# Side-chain requirements of a minibinder against a deazaflavin-dependent oxidoreductase

The target was a bacterial deazaflavin-dependent oxidoreductase of the nitroreductase family: MPISPQSPTSPESSITTAVREAGPAAYRTERSEWVARQLEAIDAAGDTRAVDVQGRPVVVVTMRGARTGLLRRVPLMRVEHAGSYLAVASKGGAPEHPAWFHNLVVGGEVLVQDGTDQHVRAVRLLEDGPERDAWWARAVEAFPPYADYQVRTERLIPVFVLEPVSPV

The starting design was an 80-residue minibinder: QIEFSPEELKRHANAIAIMLRFGDKNVRKEVQAVAREMGLEPQAESVEGLRALLANDPEFAKAAVNRLLDKFEKDDGGDQ

The site centred on target His97, Phe101, His102, Val105 and Val106, which faced His12, Ala15 and Met19 of the binder's first helix. Binder Phe22 lay against target Leu125 and Pro158, while binder Arg21 and Lys25 formed salt bridges with target Glu127 and Glu154. The binder's fifth helix and acidic C-terminal tail met a basic region comprising target Arg31, Arg67 and Arg72.

All structures and effects on binding described here are plausible computed estimates, and none was measured. Below, target residues are labelled as such, and all others belong to the binder. The starting design served as the first lead.

## 1. Ala15His + Asp24Arg + Asp79Trp

Ala15 rested against target His102 and Val105, Asp24 hydrogen-bonded to the backbone of target His97, and Asp79 paired with target Arg72. These replacements within the binding region were predicted to disfavor binding strongly. No reliable bound arrangement emerged. Crowding at position 15 and charge reversal at position 24 were both plausible causes.

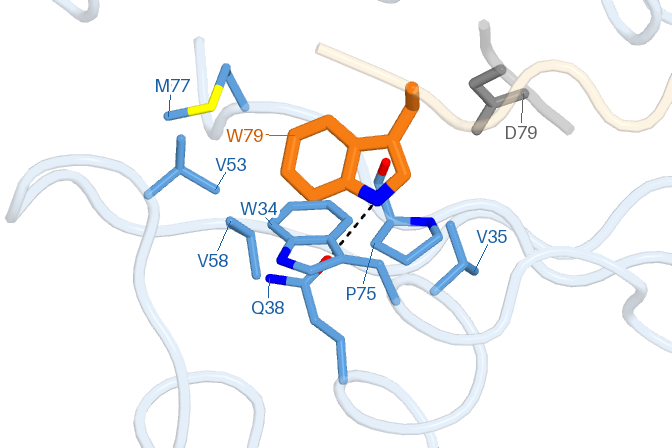
Asp79Trp with target Trp34, Val53 and Pro75, showing the old side chain in gray, the new one in orange and target residues in blue. Throughout, dashed lines are the polar contacts of just the one model drawn; the text goes by what most predictions agree on, which may be fewer bonds.

## 2. Met19Asn + Leu69Glu + Glu73Gln

Met19 touched target His97, Phe101 and His102, Leu69 lay against target Arg67 and His102, and Glu73 hydrogen-bonded to target Arg31 and Thr68. In silico, the combination lowered affinity. Asn19 no longer reached target His102, and Gln73 lost target Thr68. Glu69 gained a salt bridge to target Arg67 as Asp70 lost its own, suggesting that nonpolar packing had been given up for little electrostatic return.

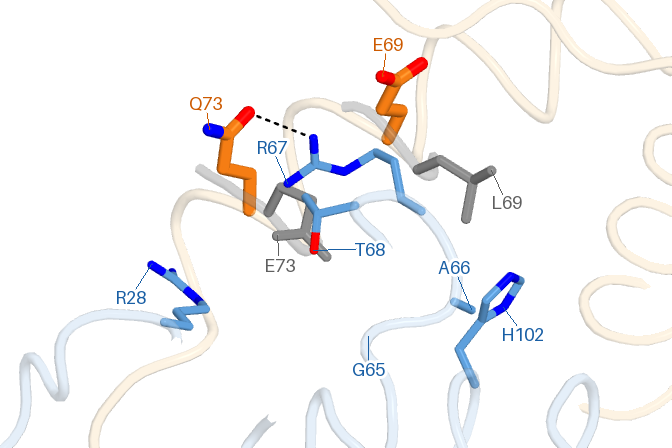
Glu73Gln and Leu69Glu with target Arg28, Arg67, Thr68 and His102.

## 3. Arg11Leu + Ala15Trp + Asp24His

Arg11 only grazed target Val106, whereas Ala15 sat against target His102 and Val105, and Asp24 against target Glu96 and His97. The predicted effect was a large reduction in binding. The binder could not be placed with confidence. As in the first variant, a ring at position 15 may have been too bulky, although Asp24 was removed on both occasions.

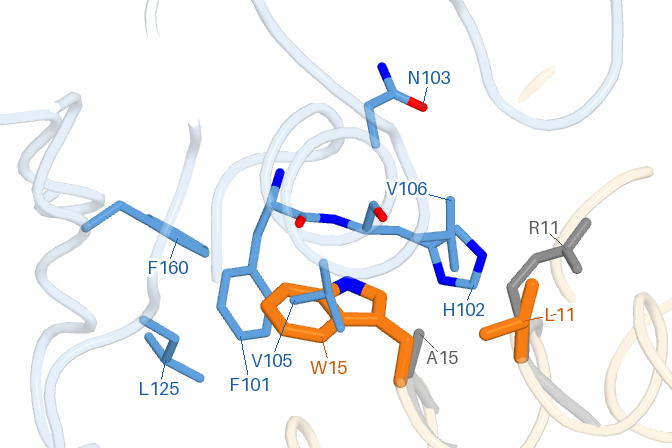
Ala15Trp and Arg11Leu, laid onto the earlier design's pose, with target His102, Val105 and Val106.

## 4. Leu69Asp + Asp70Tyr + Gly78Asn

In the fifth helix, Leu69 and Asp70 engaged target Arg67 through packing and charge respectively, while Gly78 in the tail brushed target Glu30 and Ser32. In terms of predicted binding, the variant was impaired. Its position on the target was uncertain. Both acidic replacements of Leu69 had accompanied a decline, consistent with a preference for a nonpolar side chain beside target His102.

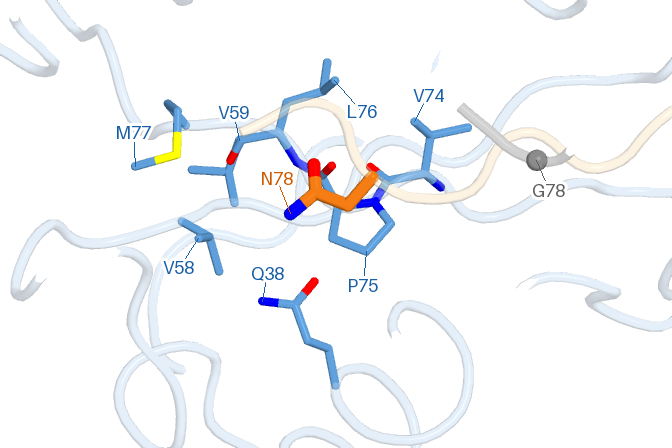
Gly78Asn, laid onto the earlier design's pose, with target Val74, Pro75 and Leu76.

## 5. Asn26Thr + Val27Lys + Gly77Asp

Asn26, in the second helix, touched target Glu96, while Val27 and Gly77 had no persistent partner. Adding these replacements was expected to make binding tighter, and all three were carried into the current lead. Thr26 retained the contact with target Glu96, Lys27 formed a salt bridge to it, and Asp77 reached target Trp100. The lysine may have offset repulsion between Asp24 and that glutamate, now close together, but its contribution was not isolated.

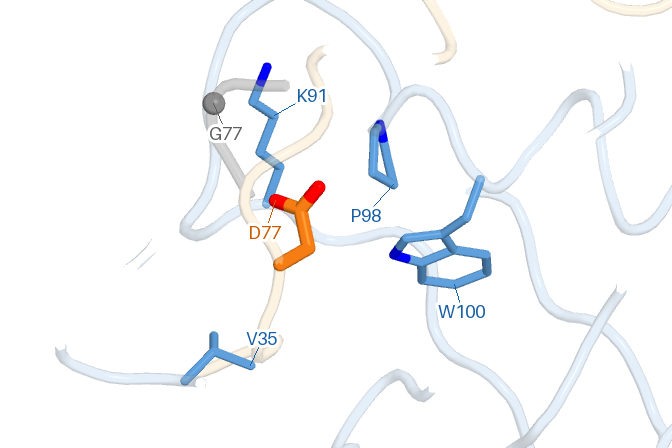
Gly77Asp with target Lys91, Pro98 and Trp100, the old binder laid onto the new pose.

## 6. Phe22Tyr + Asn66Gln + Gly78Asp

Phe22 occupied the nonpolar patch of target Leu125, Leu156 and Pro158. Asn66 had no stable contact, and Gly78 skimmed target Trp34 and Val35. The variant's modelled grip loosened greatly. Tyr22 kept the packing and added a hydrogen bond to the backbone of target Leu126, and Asp78 met target Val74. Elsewhere, Phe72 lost target Ala99 and Glu73 lost its packing against target Thr68, but these modest changes did not explain so large a decline.

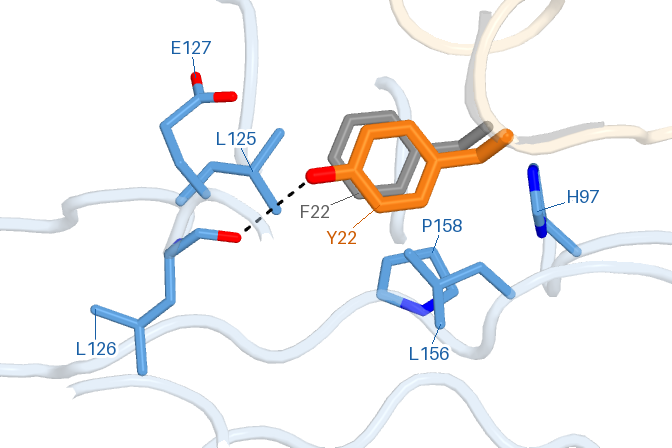
Phe22Tyr with target Leu125, Leu126, Leu156 and Pro158.

## 7. Ala17Arg + Phe22Tyr + Glu30His

Of the original residues, only Phe22 consistently touched the target, at the same nonpolar patch. The replacements were predicted to disfavor binding. Tyr22 preserved the ring's contacts, and Arg17 and His30 found no partners. However, Arg21 lost its salt bridge to target Glu127, and Phe72 left target Ala99 and His102. The extra hydroxyl or the altered surface charge may have disturbed how the binder was seated.

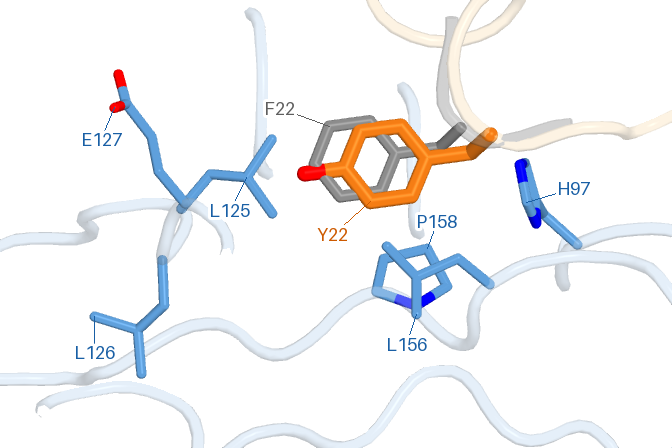
Phe22Tyr with target Leu125, Glu127, Leu156 and Pro158.

## 8. Ile2Val + Asp75Lys + Asp77Ala

Ile2 leaned on target Arg67, Asp75 made a backbone hydrogen bond to target Arg28, and Asp77 touched target Trp100. What the replacements did, in the prediction, was reduce binding sharply. The shorter Val2 fell out of contact, and Lys75 and Ala77 made only marginal contacts. Although Gln80 gained contacts with target Trp34 and Pro75, a less acidic tail probably suited the nearby target arginines poorly.

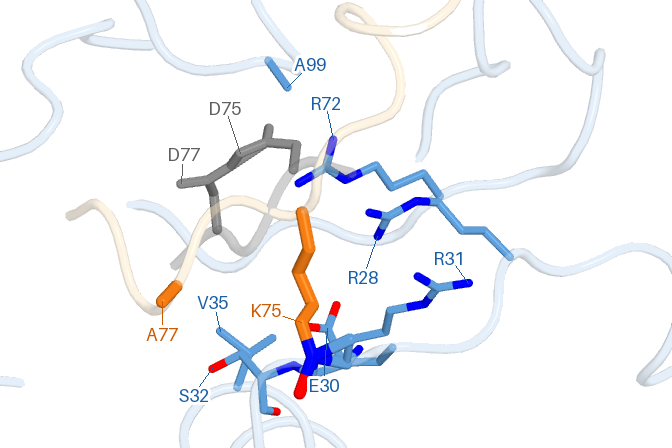
Asp75Lys and Asp77Ala with target Arg28, Arg31 and Ser32.

## 9. Phe72Arg + Asp79Tyr + Gln80Trp

Phe72 lay against target Ala99 and His102, Asp79 hydrogen-bonded to the backbone of target Lys91, and Gln80 sat loosely near target Trp34 and Tyr149. Computed binding was impaired in this variant. Tyr79 packed broadly around target Trp34, Val53 and Pro75, and Trp80 reached target Phe143 and Tyr149, but Arg72 disengaged. The new aromatic packing apparently did not repay the loss of the original interactions.

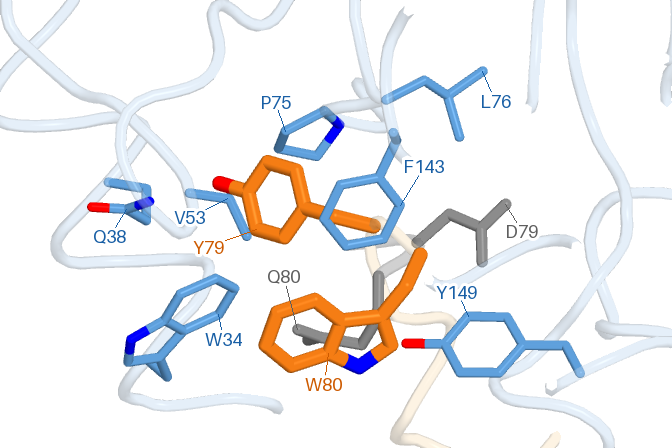
Gln80Trp and Asp79Tyr with target Trp34, Val53, Phe143 and Tyr149.

## 10. Phe22Asn + Lys74Asp + Asp77Tyr

Phe22 covered target Leu125, Leu156 and Pro158, Lys74 lay at the edge of target Arg28 and Arg31, and Asp77 touched target Trp100. Adding these replacements was predicted to make binding tighter, and the variant became the current lead.

Asn22 kept the backbone hydrogen bond with target Leu156 and added a hydrogen bond to target His97. Ile18 now packed against target Phe101 and Leu125, perhaps compensating for the missing ring. Asp74 formed a salt bridge with target Arg31, putting an opposite charge where a like charge had been. Tyr77 made only light contacts, and Lys27 lost its salt bridge. The new polar pairings offered the likeliest explanation, although neither was tested alone.

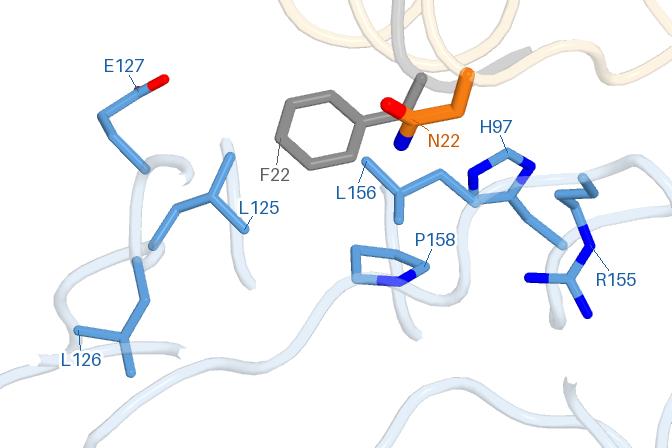
Phe22Asn with target His97, Leu125, Leu156 and Pro158.

## 11. Ile16Ala + Met19Ile + Phe72Ala

Met19 rested on target His97 and Phe101, while Ile16 and Phe72 lightly touched target His102 and Ala99 respectively. The predicted grip loosened markedly. Ile19 kept both partners and Ala72 settled against target Ala99 and His102, but Ala16 made no lasting contact. His12 lost its hydrogen bond to target His102, and Ala15 its packing there. Trimming two large hydrophobic residues and introducing a β-branched one may have unsettled the first helix.

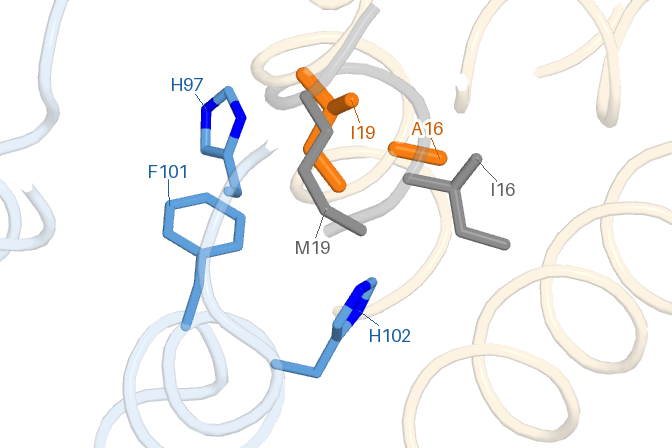
Met19Ile and Ile16Ala with target His97, Phe101 and His102.

## 12. Arg11Phe + Arg21Asn + Gln80Trp

Arg11 bordered target Val105 and Val106, Arg21 paired with target Glu127, and Gln80 contacted target Trp34 and Tyr149. In silico, the replacements lowered affinity substantially. No dependable complex was obtained. Asparagine could not have sustained the salt bridge at position 21, which may have contributed.

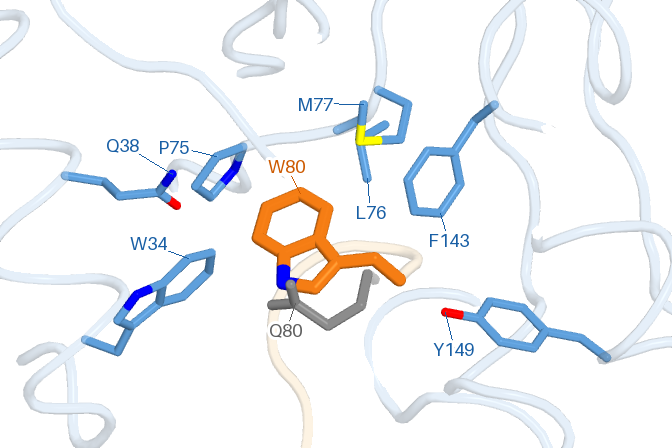
Gln80Trp with target Trp34, Pro75, Phe143 and Tyr149.

## 13. Ala17Lys + Asp75Glu + Tyr77Asp

Ala17 had no regular partner, Asp75 formed a salt bridge with target Lys91 close to target Glu96, and Tyr77 brushed target Arg72, Lys91 and Trp100. Together the replacements were predicted to disfavor binding strongly. The binding mode was unresolved, leaving the cause unclear. Aspartate at position 77 had belonged to an earlier lead, so any penalty from it probably depended on context.

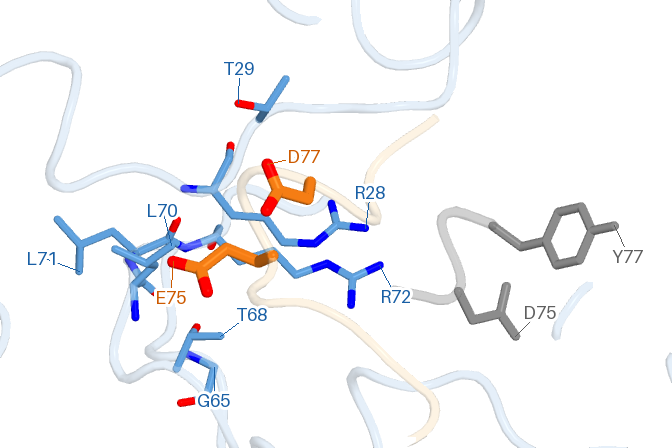
Asp75Glu and Tyr77Asp, laid onto the earlier design's pose, with target Arg28, Thr68 and Arg72.

## 14. His12Arg + Asn22Tyr + Tyr77Asp

His12 sat against target Ala66 and Val106 and hydrogen-bonded to target His102. Asn22 bonded to target His97 and Leu156, while Tyr77 was peripheral. Computed affinity fell steeply with these replacements. The binder shifted, leaving Arg12 and Asp77 with glancing contacts. Tyr22 covered the nonpolar patch without either of the asparagine's hydrogen bonds, suggesting that the compact polar residues at positions 12 and 22 had helped hold the helix in register.

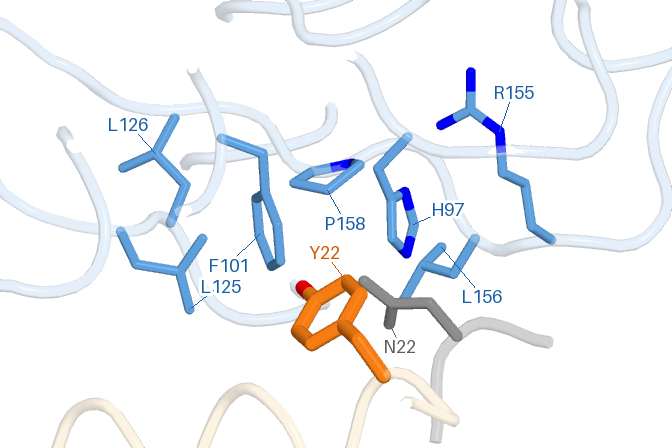
Asn22Tyr with target Phe101, Leu125, Leu156 and Pro158.

## 15. His12Phe + Lys25Asn + Gln80Trp

His12 hydrogen-bonded to target His102, Lys25 paired with target Glu154, and Gln80 rested on target Trp34. The net predicted effect was to reduce binding greatly. In a shifted complex, Phe12 packed against target His102, Val105 and Val106, Trp80 spread over target Trp34, Val53, Pro75 and Met77, and Asn25 had no partner. Added hydrophobic contact seemingly could not substitute for the lost hydrogen bond and salt bridge.

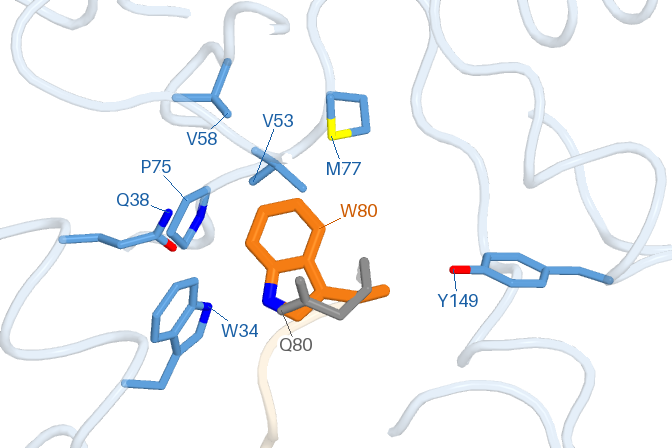
Gln80Trp with target Trp34, Val53, Pro75 and Met77.

## 16. Met19Arg + Lys25Glu + Gln80Arg

Met19 lay on target His97 and Phe101, Lys25 faced target Glu154, and Gln80 touched target Trp34 and Tyr149. In predicted binding, the variant was severely impaired. It adopted no trustworthy orientation. A charge within the central packing and an acid facing target Glu154 were both likely liabilities.

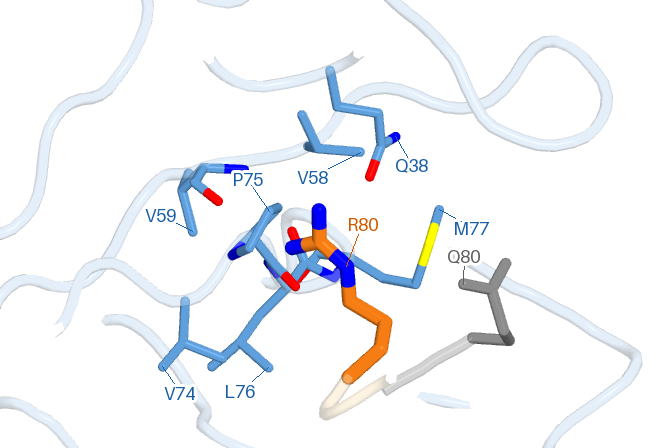
Gln80Arg, laid onto the earlier design's pose, with target Gln38, Pro75 and Met77.

## 17. Arg11Glu + Asp24Glu + Tyr77Ile

Asp24, in the loop after the first helix, hydrogen-bonded to both the backbone and side chain of target His97, whereas Arg11 and Tyr77 scarcely met the target. Adding these replacements was expected to make binding much weaker. The complex was too uncertain to interpret. Glutamate's extra methylene may have misplaced the carboxylate at position 24, although every variant altering Arg11 had also lacked a reliable placement.

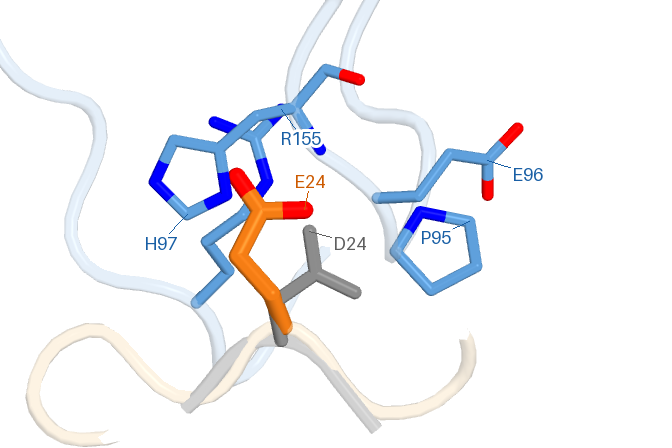
Asp24Glu, laid onto the earlier design's pose, with target Pro95, Glu96, His97 and Arg155.

## 18. Gly23Tyr + Lys27Asn + Gly78Phe

Gly23 skirted target Pro95 and Arg155, Lys27 hydrogen-bonded to the backbone of target His97, and Gly78 grazed target Val35. The modelled grip loosened considerably. Tyr23 took up the patch around target Leu125 and Leu156, while Asn27 and Phe78 made little contact. The binder moved, and His12 and Ala15 lost their interactions with target His102. Accommodating the new ring may have pulled the first helix out of place.

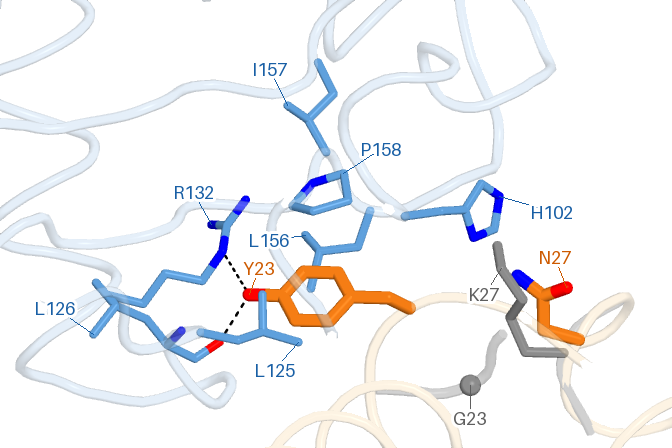
Gly23Tyr and Lys27Asn with target His102, Leu125, Arg132 and Leu156, the old binder laid onto the new pose.

## The final design and the preferences of the site

The best design was variant 10, which carried Phe22Asn + Asn26Thr + Val27Lys + Lys74Asp + Gly77Tyr relative to the start. It was predicted to bind far better than the starting design, through a confidently modelled interface.

Its sequence was: QIEFSPEELKRHANAIAIMLRNGDKTKRKEVQAVAREMGLEPQAESVEGLRALLANDPEFAKAAVNRLLDKFEDDDYGDQ

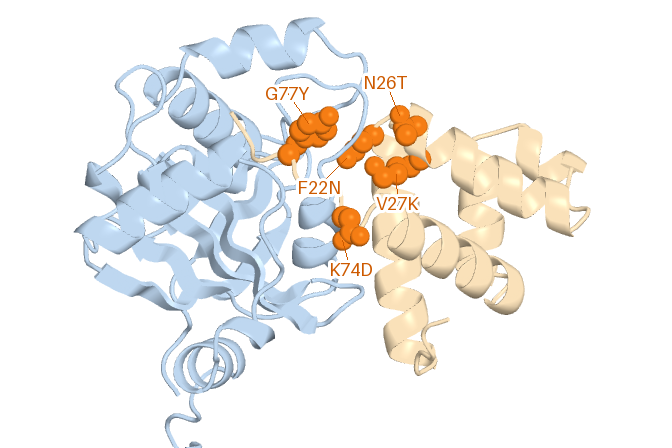
The whole final complex, with the target in pale blue, the binder in pale orange and side chains differing from the start as orange spheres.

Because replacements always came in groups, preferences at single positions remain inferences. Along the first helix, the predictions favored histidine at position 12 to hydrogen-bond with target His102, a small residue at 15, and nonpolar Ile18 and Met19 against target Phe101. Around target His97, they favored short hydrogen-bonding side chains at 22 and 24, glycine between them, and lysine at 27.

At the margins, the predictions favored complementary charge: Arg21 and Lys25 opposite target Glu127 and Glu154, and aspartates at 70, 74 and 75 opposite target Arg67, Arg31 and Lys91. Ile2 and Leu69 supplied nonpolar packing against target Arg67, and Asp79 hydrogen-bonded to target Ser90 and Lys91. The predictions argued against bulk at 15 or 23, tyrosine at 22, charge at 19 or 69, and removal of the salt bridges at 21, 25 or 75. Aromatic residues at positions 78 to 80 sometimes added extensive contacts, but appeared only in variants predicted to bind less well.